# Shaping a minibinder for a Microscilla lipoprotein

The target is a putative lipoprotein from Microscilla. Its binding site spans several strands, neighboring loops and a short stretch of helix.

Target sequence: MKKQKGENKMKVKLPLLILALTACTQLHAQTTIYVSKNFEKSGVIEYIHVALTHVSYWSSTNKKYIDLKTKVSPPVGLDTVQFPGSNAVYRIKETRQGLWLSHPNGKKQFFDLLPTTYISKDFEHKGVVEFLEVTGNSTVYKYYTSKNPHRKIQLQTVARDGKKFRFQVKFPGQKATYWLSYTATCDSDILCLHPDGRKQLFKYYYWVEGE

The starting binder has 75 residues in three helices: MLEKYGVTEEVFLEYLLGPIGKTLKEEVNLSDEKIKEIIKEAFDYAIKVAKESGEDWTPEDVKRKVNSAVRAKIH

Predicted complex (target, then binder):
């Protein structure tokens, strides 16, 4: 029995469904996440999510995503943002290292590029999650598992194949190599081709919450 | 040069036929011809910026710049 059908037709639920669909759509789109901690108050965490058609703001104070009004400067990119209901203009600039937000009062705030994480569940062993992570503008991937999450292994890049949008990597001290390639999805998952020919999908991890 | 940055015909088709192209068609209401033009120009711009930077850009860096350039062109 579907509980949603039992609750059917209530107008109040439609706005919540639209918000959920919008959030899912945003998570499916190519989204860059930037984080700033302790800018003006200790313990406050702020996120800026930059998607194709919108920019949203989140703070640990409100714990609510706020869509910002944007202005762009072609061909460069984002120029300014404004909060709903406010005339205050913030200048915004994405760089390879992160995002600069210039406040109306002249203060500049830097948001770090959040590490991009890709996960693979149950590939080698049931109940084990494997991670690939790239931080900032690093060209190096780190590998770790849920069984030893504190031991991140920096992979060595041994070749690049720009034609196929892929990298050949190896673990330190091992001769076996793996090909990492980006997939044709909105999240740009990573497909890992193992030396034995097995293919392992590392899915883009959408949610970054907390610290 | 394009190969260095992971920009291939396959990647171009992934943008055209995938979520970026879908968003441009369905949410921005652009024609197929305009979508192709925007994506191509965004790739050209991202590669130009990467070349001029003198830095060693990854394919992910390039893709982020392509997305930013597309955003700039649809406003």
């Amino acid at each position: 029995m579907k509980k949603q059908k039992g609750e059917n037709k209530m107008k109040v639920k439609l706005p919540l469904l639209i918000l959920a669909l919008t959030a899912c759509t945003q998570l499916h789109a190519q989204t860059t996440i930037y984080v700033s901690k302790n800018f003006e108050k200790s313990g406050v965490i702020e996120y800026i999510h930059v998607a194709l058609t919108h920019v949203s703001y989140w703070s640990s104070t409100n714990k609510k995503y706020i869509d910002l009004k944007t202005k762009v400067s072609p061909p460069v990119g984002l120029d300014t943002v404004q909060f709903p209901g406010s005339n205050a203009v913030y200048r915004i600039k994405e760089t390879r290292q992160g995002l600069w937000l210039s406040h109306p009062n002249g203060k500049k705030q830097f948001f770090d590029l959040l590490p991009t994480t890709y996960i693979s569940k149950d590939f080698e062993h049931k109940g084990v999650v494997e991670f690939l992570e790239v931080t900032g503008n690093s060209t190096v991937y780190k590998y770790y598992t849920s069984k030893n999450p504190h031991r991140k292994i920096q992979l060595q890049t041994v070749a690049r194949d720009g034609k196929k949008f892929r990298f050949q990597v190896k673990f330190p001290g091992q001769k076996a190599t793996y090909w990492l390639s980006y997939t044709a999805t909105c999240d740009s998952d990573i497909l890992c081709l193992h030396p034995d020919g097995r293919k392992q999908l590392f899915k883009y991890y959408y949610w970054v919450e907390g610290e | 040069m394009l190969e260095k940055y992971g920009v291939t015909e396959e990647v171009f088709l992934e943008y055209l036929l995938g979520p970026i192209g879908k968003t441009l068609k369905e949410e921005v209401n652009l024609s197929d011809e305009k979508i192709k033009e925007i994506i191509k120009e965004a790739f050209d711009y991202a590669i130009k910026v990467a070349k001029e930077s003198g830095e060693d850009w990854t394919p992910e860096d390039v893709k982020r710049k392509v997305n930013s350039a597309v955003r700039a062109k649809i406003h």

Every structure here is computed, and every effect comes from comparing predicted interfaces rather than from measurement. Each variant makes two substitutions in the parent sequence, meaning the best binder so far.

## The end of helix 3

What happens on changing alanine 69 to proline and isoleucine 74 to phenylalanine? The alanine grazes target Pro75, and the isoleucine just reaches target Leu52 and Thr53. This variant ranks lower. It cannot be placed reliably on the target, so contacts offer no explanation, though proline may disrupt the helix.

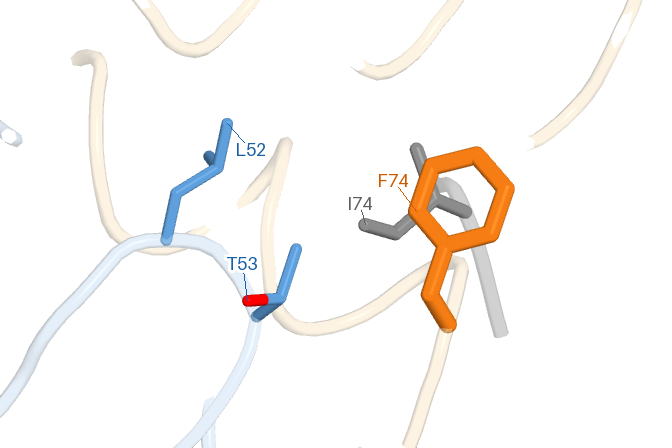
Isoleucine 74 to phenylalanine is overlaid on the parent pose, with the old side chain gray, the new one orange, and target Leu52 and Thr53 blue. The close-ups each come from a single predicted structure, whose polar contacts are dashed; the text counts only contacts that most of the models share.

What about alanine 72 to phenylalanine with histidine 75 to methionine? The alanine rests against target Pro74, Pro75 and Gly77, and the histidine against target Val72. The pair is expected to reduce affinity. Again the pose is uncertain, but a ring may not fit where a methyl group meets the target.

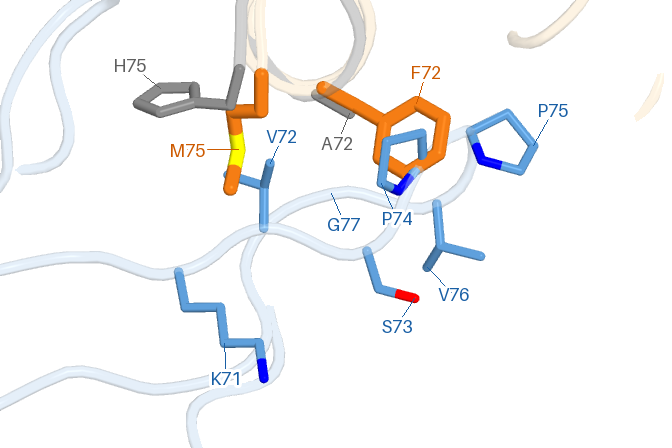
Alanine 72 to phenylalanine and histidine 75 to methionine are overlaid on the parent pose beside target Lys71 through Gly77.

## Helix 1 and the first half of helix 3

How does the binder respond to glutamate 27 to glutamine and aspartate 61 to threonine? The glutamate, in helix 1, brushes target Thr53, while the aspartate, in helix 3, forms a salt bridge with target Arg96. The variant ranks far higher and becomes the parent sequence. Binder Gln27 hydrogen-bonds to Thr53, and binder Thr61 lies against Arg96 while bonding to the backbone of target Gly136. The binder also shifts, bringing its Val7 onto target Phe165 and its Thr8 into a backbone hydrogen bond with target Gly162. A neutral amide may be easier to bury than a carboxylate, but neither substitution can be credited alone.

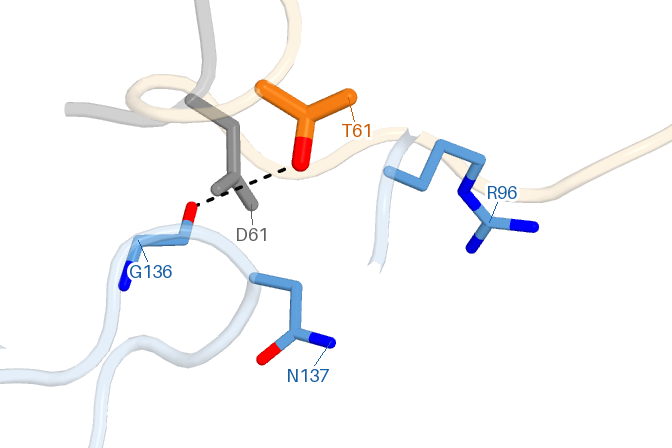
Aspartate 61 to threonine appears with target Arg96, Gly136 and Asn137.

Within helix 1, what follows from proline 19 to valine and glutamate 26 to arginine? The proline touches target Cys186, and the glutamate has no consistent partner. These substitutions are expected to enhance affinity, and both are carried forward. Binder Val19 meets target Ala184 and Ser188, while binder Arg26 hydrogen-bonds to target Gln26. A more regular helix, the longer reach of arginine, or both could account for the gain.

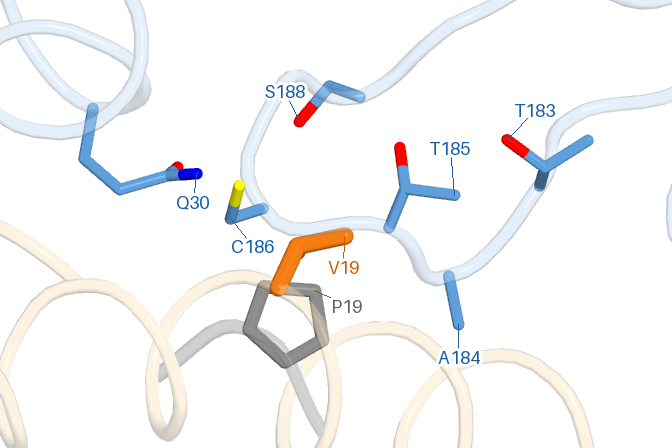
Proline 19 to valine is shown near target Gln30, Ala184, Cys186 and Ser188.

What if we change lysine 25 to arginine and glutamine 27 to proline? The lysine makes no lasting target contact, while the glutamine now bonds to target Thr53 and the backbone of target Leu27. The result is expected to be a much weaker binder. Neither new residue engages the target steadily, and binder Arg71 loses its salt bridge with target Glu94. Proline probably does harm by both removing the amide and straining the helix.

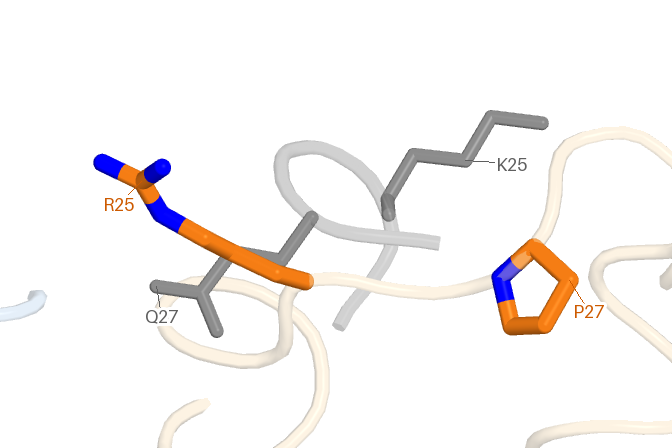
Glutamine 27 to proline and lysine 25 to arginine are shown with the parent overlaid on the variant's pose.

How do arginine 64 to glutamine and asparagine 67 to glutamine fare in helix 3? On the target, the arginine touches Leu113 and bonds to Tyr34 and the backbone of Thr95 and Arg96, while the asparagine touches Leu52. The pair is predicted to be severely damaging. Binder Gln64 retains the bonds to Tyr34 and Thr95, and binder Gln67 adds one to the backbone of target Gln30. These apparently cannot replace arginine's charge or its reach to Leu113 and Arg96.

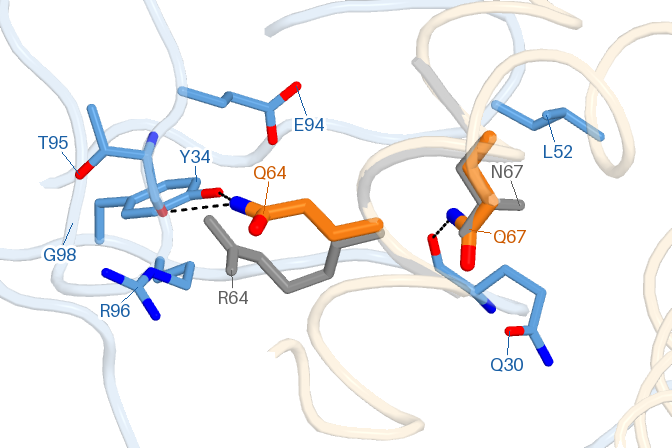
Arginine 64 to glutamine and asparagine 67 to glutamine appear among target Gln30, Tyr34, Leu52, Glu94 and Thr95.

What comes of glutamate 60 to phenylalanine together with threonine 61 to aspartate? The old residues lie against target Gly136 and Arg96, respectively. This combination is predicted to be advantageous and becomes the parent sequence. The new ring contacts target Gly136, Thr139, Phe165 and Tyr182, and the aspartate restores the salt bridge with Arg96. Covering an aromatic patch and pairing a charge are both plausible contributors. Evidently the design can rank well without threonine at position 61.

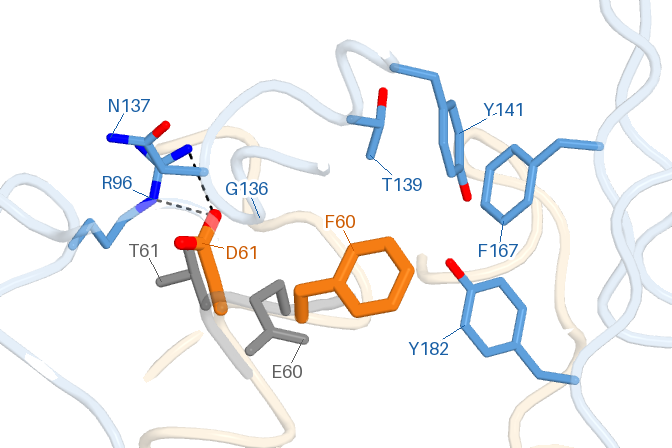
Glutamate 60 to phenylalanine and threonine 61 to aspartate are drawn with target Arg96, Gly136, Thr139 and Tyr182.

## Around target Val76 and Phe165

What is the effect of valine 11 to lysine and serine 68 to tyrosine? The valine, in helix 1, leans on target Lys163, and the serine, in helix 3, bonds to the backbone of target Val76. A weaker binder is expected. The lysine lies along target Lys163, Lys164 and Phe165, while the tyrosine bonds to the backbone of target Gly77 instead. Repulsion between lysines or crowding by the ring could be responsible.

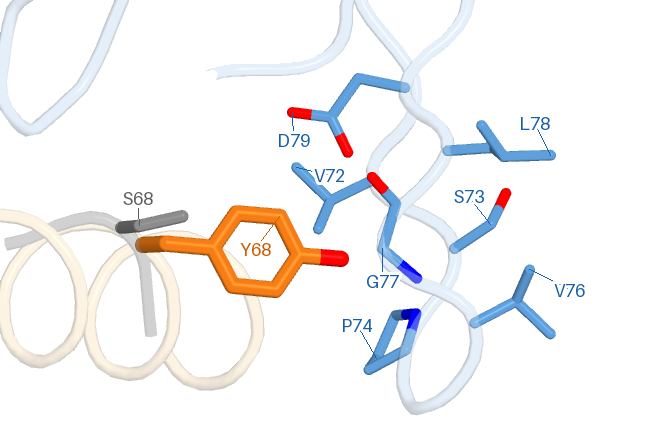
Serine 68 to tyrosine is shown beside target Val76, Gly77 and Leu78.

Where do lysine 65 to isoleucine and alanine 69 to valine leave the design? In helix 3, the lysine bonds to the backbone of target Val76, and the alanine skims target Pro75 and Val76. The variant ranks about the same, so the parent sequence stays. The isoleucine finds no regular partner, and the valine only grazes Pro75, suggesting that the lysine's bond contributes little.

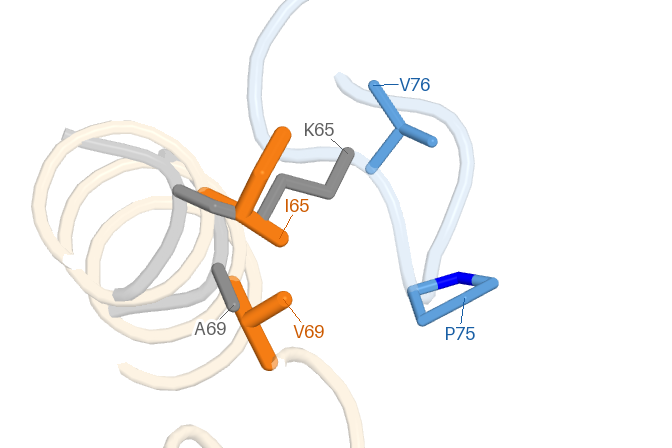
Alanine 69 to valine and lysine 65 to isoleucine appear with target Pro75 and Val76.

And arginine 64 to glutamine with arginine 71 to valine, on the same helix? The first arginine touches target Thr32 and Leu113 and bonds to the backbone of target Arg96. The second contacts target Val50 and Leu78, bonds to the backbone of target Ala51 and pairs with target Glu94. Replacing both is expected to reduce affinity. The glutamine bonds to target Tyr34 and Thr95, and the valine nestles among target Leu52, Val72 and Leu78. This nonpolar packing seemingly fails to make up for the lost arginine interactions.

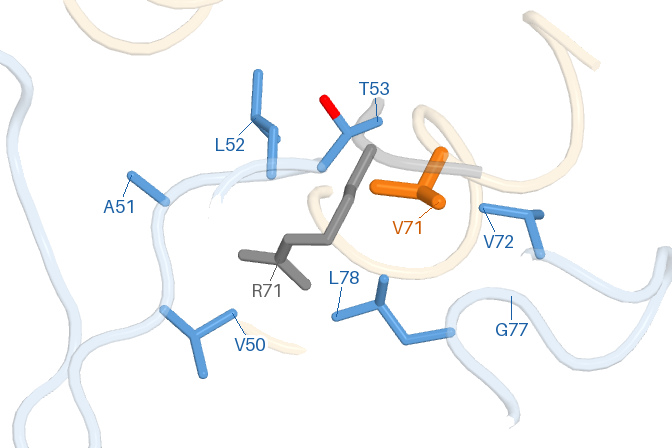
Arginine 71 to valine is drawn among target Val50, Ala51, Leu52, Val72 and Leu78.

In the loop before helix 1, what do glycine 6 to valine and valine 7 to leucine do? The glycine lightly touches the target around Gly162, and the valine rests on target Phe165. This variant ranks far lower. The binder shifts, with its Val6 grazing target Tyr182 and its Leu7 contacting target Phe165, Tyr182 and Ala184. Binder Thr8 loses its backbone bond to Gly162, so the added bulk may push the loop out of register.

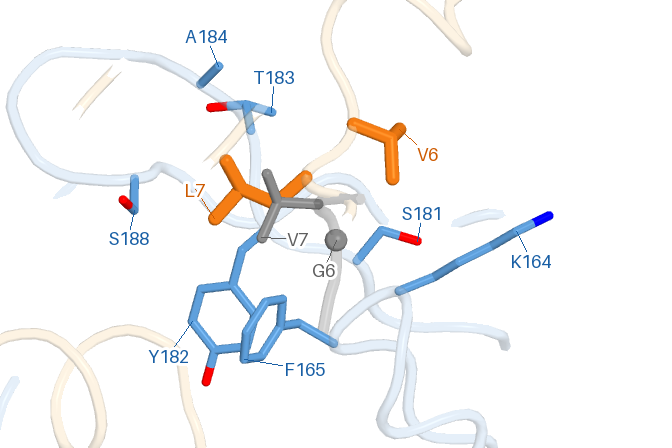
Valine 7 to leucine and glycine 6 to valine appear near target Phe165, Tyr182 and Ala184, with the parent overlaid on the variant's pose.

How about valine 11 to isoleucine and lysine 65 to leucine, whose present partners are target Lys163 and the backbone of target Val76? The pair is predicted to be tolerated, with little change, and is not kept. The isoleucine preserves the Lys163 contact, while the leucine has no stable one. Once more, the lysine's hydrogen bond looks dispensable.

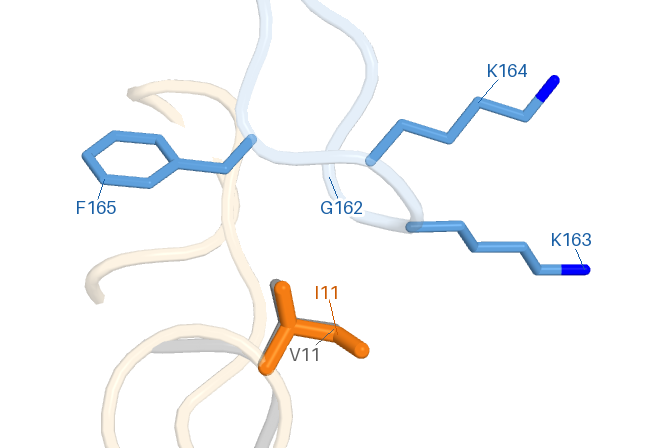
Valine 11 to isoleucine is shown with target Gly162 through Phe165.

## From target Leu52 and Thr53 to helix 2

What should we expect from valine 7 to asparagine and glutamine 27 to arginine? The valine sits on target Phe165, and the glutamine touches target Thr53 and bonds to the backbone of target Leu27. Predicted affinity falls sharply. The asparagine still meets Phe165 and the arginine bonds to Thr53, but the pose moves, and the bonds to the target backbone at Leu27 and Gly162 disappear. A polar group may suit the aromatic surface poorly, and arginine may be too long for glutamine's place.

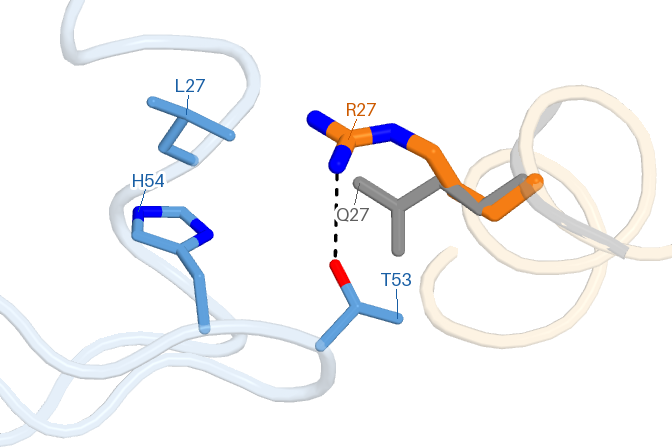
Glutamine 27 to arginine appears near target Leu27, Thr53 and His54, with the parent overlaid on the variant's pose.

What happens with threonine 23 to glutamate and serine 68 to isoleucine? The threonine, in helix 1, contacts target Gln30 and Leu52, and the serine bonds to the backbone of target Val76. The variant ranks lower. The glutamate gains bonds to the target backbone at Ala29 and Gln30, while the isoleucine touches target Glu94 and cannot replace serine's hydroxyl. Losing that group, or partly burying a charge, may outweigh the new bonds.

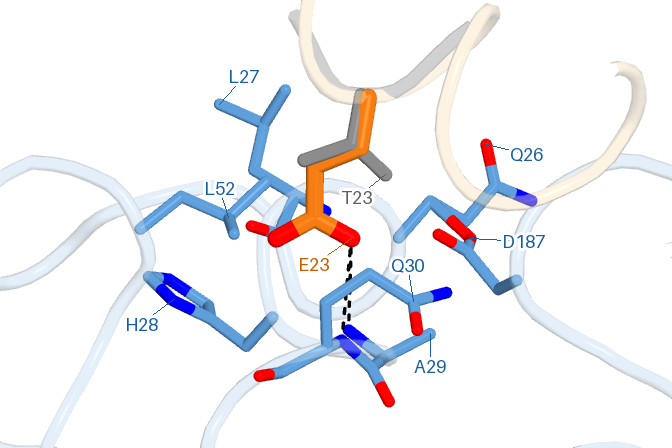
Threonine 23 to glutamate is drawn with target His28, Ala29, Gln30 and Leu52.

How do valine 7 to alanine and tyrosine 45 to histidine compare with the parent sequence? The valine contacts target Phe165, and the tyrosine, in helix 2, covers target Pro75 and Val76. Affinity is expected to stay about level, and neither substitution is adopted. Alanine still reaches Phe165 and histidine still meets Pro75, which may be all these positions require.

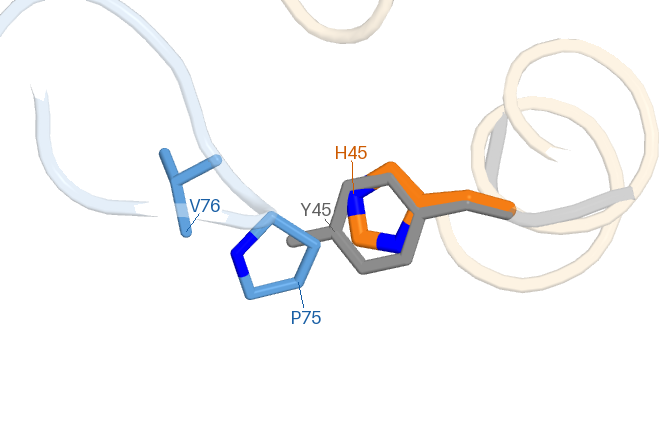
Tyrosine 45 to histidine is shown beside target Pro75 and Val76.

## The whole interface

The best design ranks far above the start. It carries proline 19 to valine, glutamate 26 to arginine, glutamate 27 to glutamine and glutamate 60 to phenylalanine, with position 61 back at aspartate.

Final sequence: MLEKYGVTEEVFLEYLLGVIGKTLKRQVNLSDEKIKEIIKEAFDYAIKVAKESGEDWTPFDVKRKVNSAVRAKIH

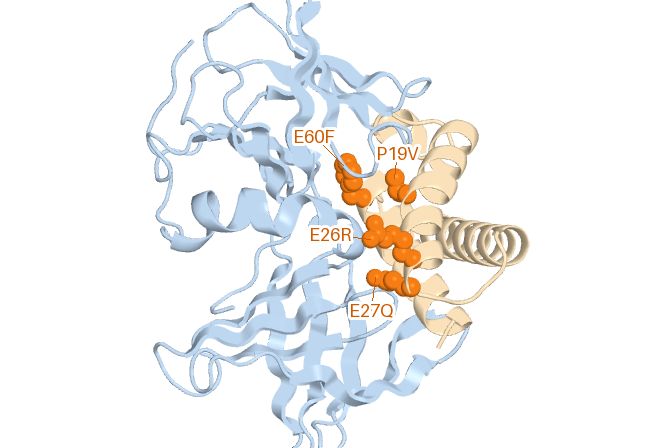
The final complex shows the target in pale blue and the binder in pale orange, with side chains that differ from the start as orange spheres.

Because substitutions come in pairs, preferences at single positions remain inferences. On binder helix 3, the predictions favor an aromatic residue at 60 against target Phe165 and Tyr182, with aspartate at 61 beside target Arg96. They also favor long, positive arginines at 64 and 71, a small hydrogen-bonding residue at 68 and a small one at 72.

On binder helix 1, they favor a neutral amide at 27 near target Leu27 and Thr53, valine at 19 together with arginine at 26, and a nonpolar residue at 11. The preceding loop fares well with glycine at 6 and a small nonpolar side chain at 7, leaving binder Thr8 bonded to the target backbone.

Binder positions 45 and 65 appear more forgiving. The predictions argue against proline at 27 or 69, added charge at 11, 23 or 27, and extra bulk at 6, 7, 68 or 72, even when the larger residue makes new contacts.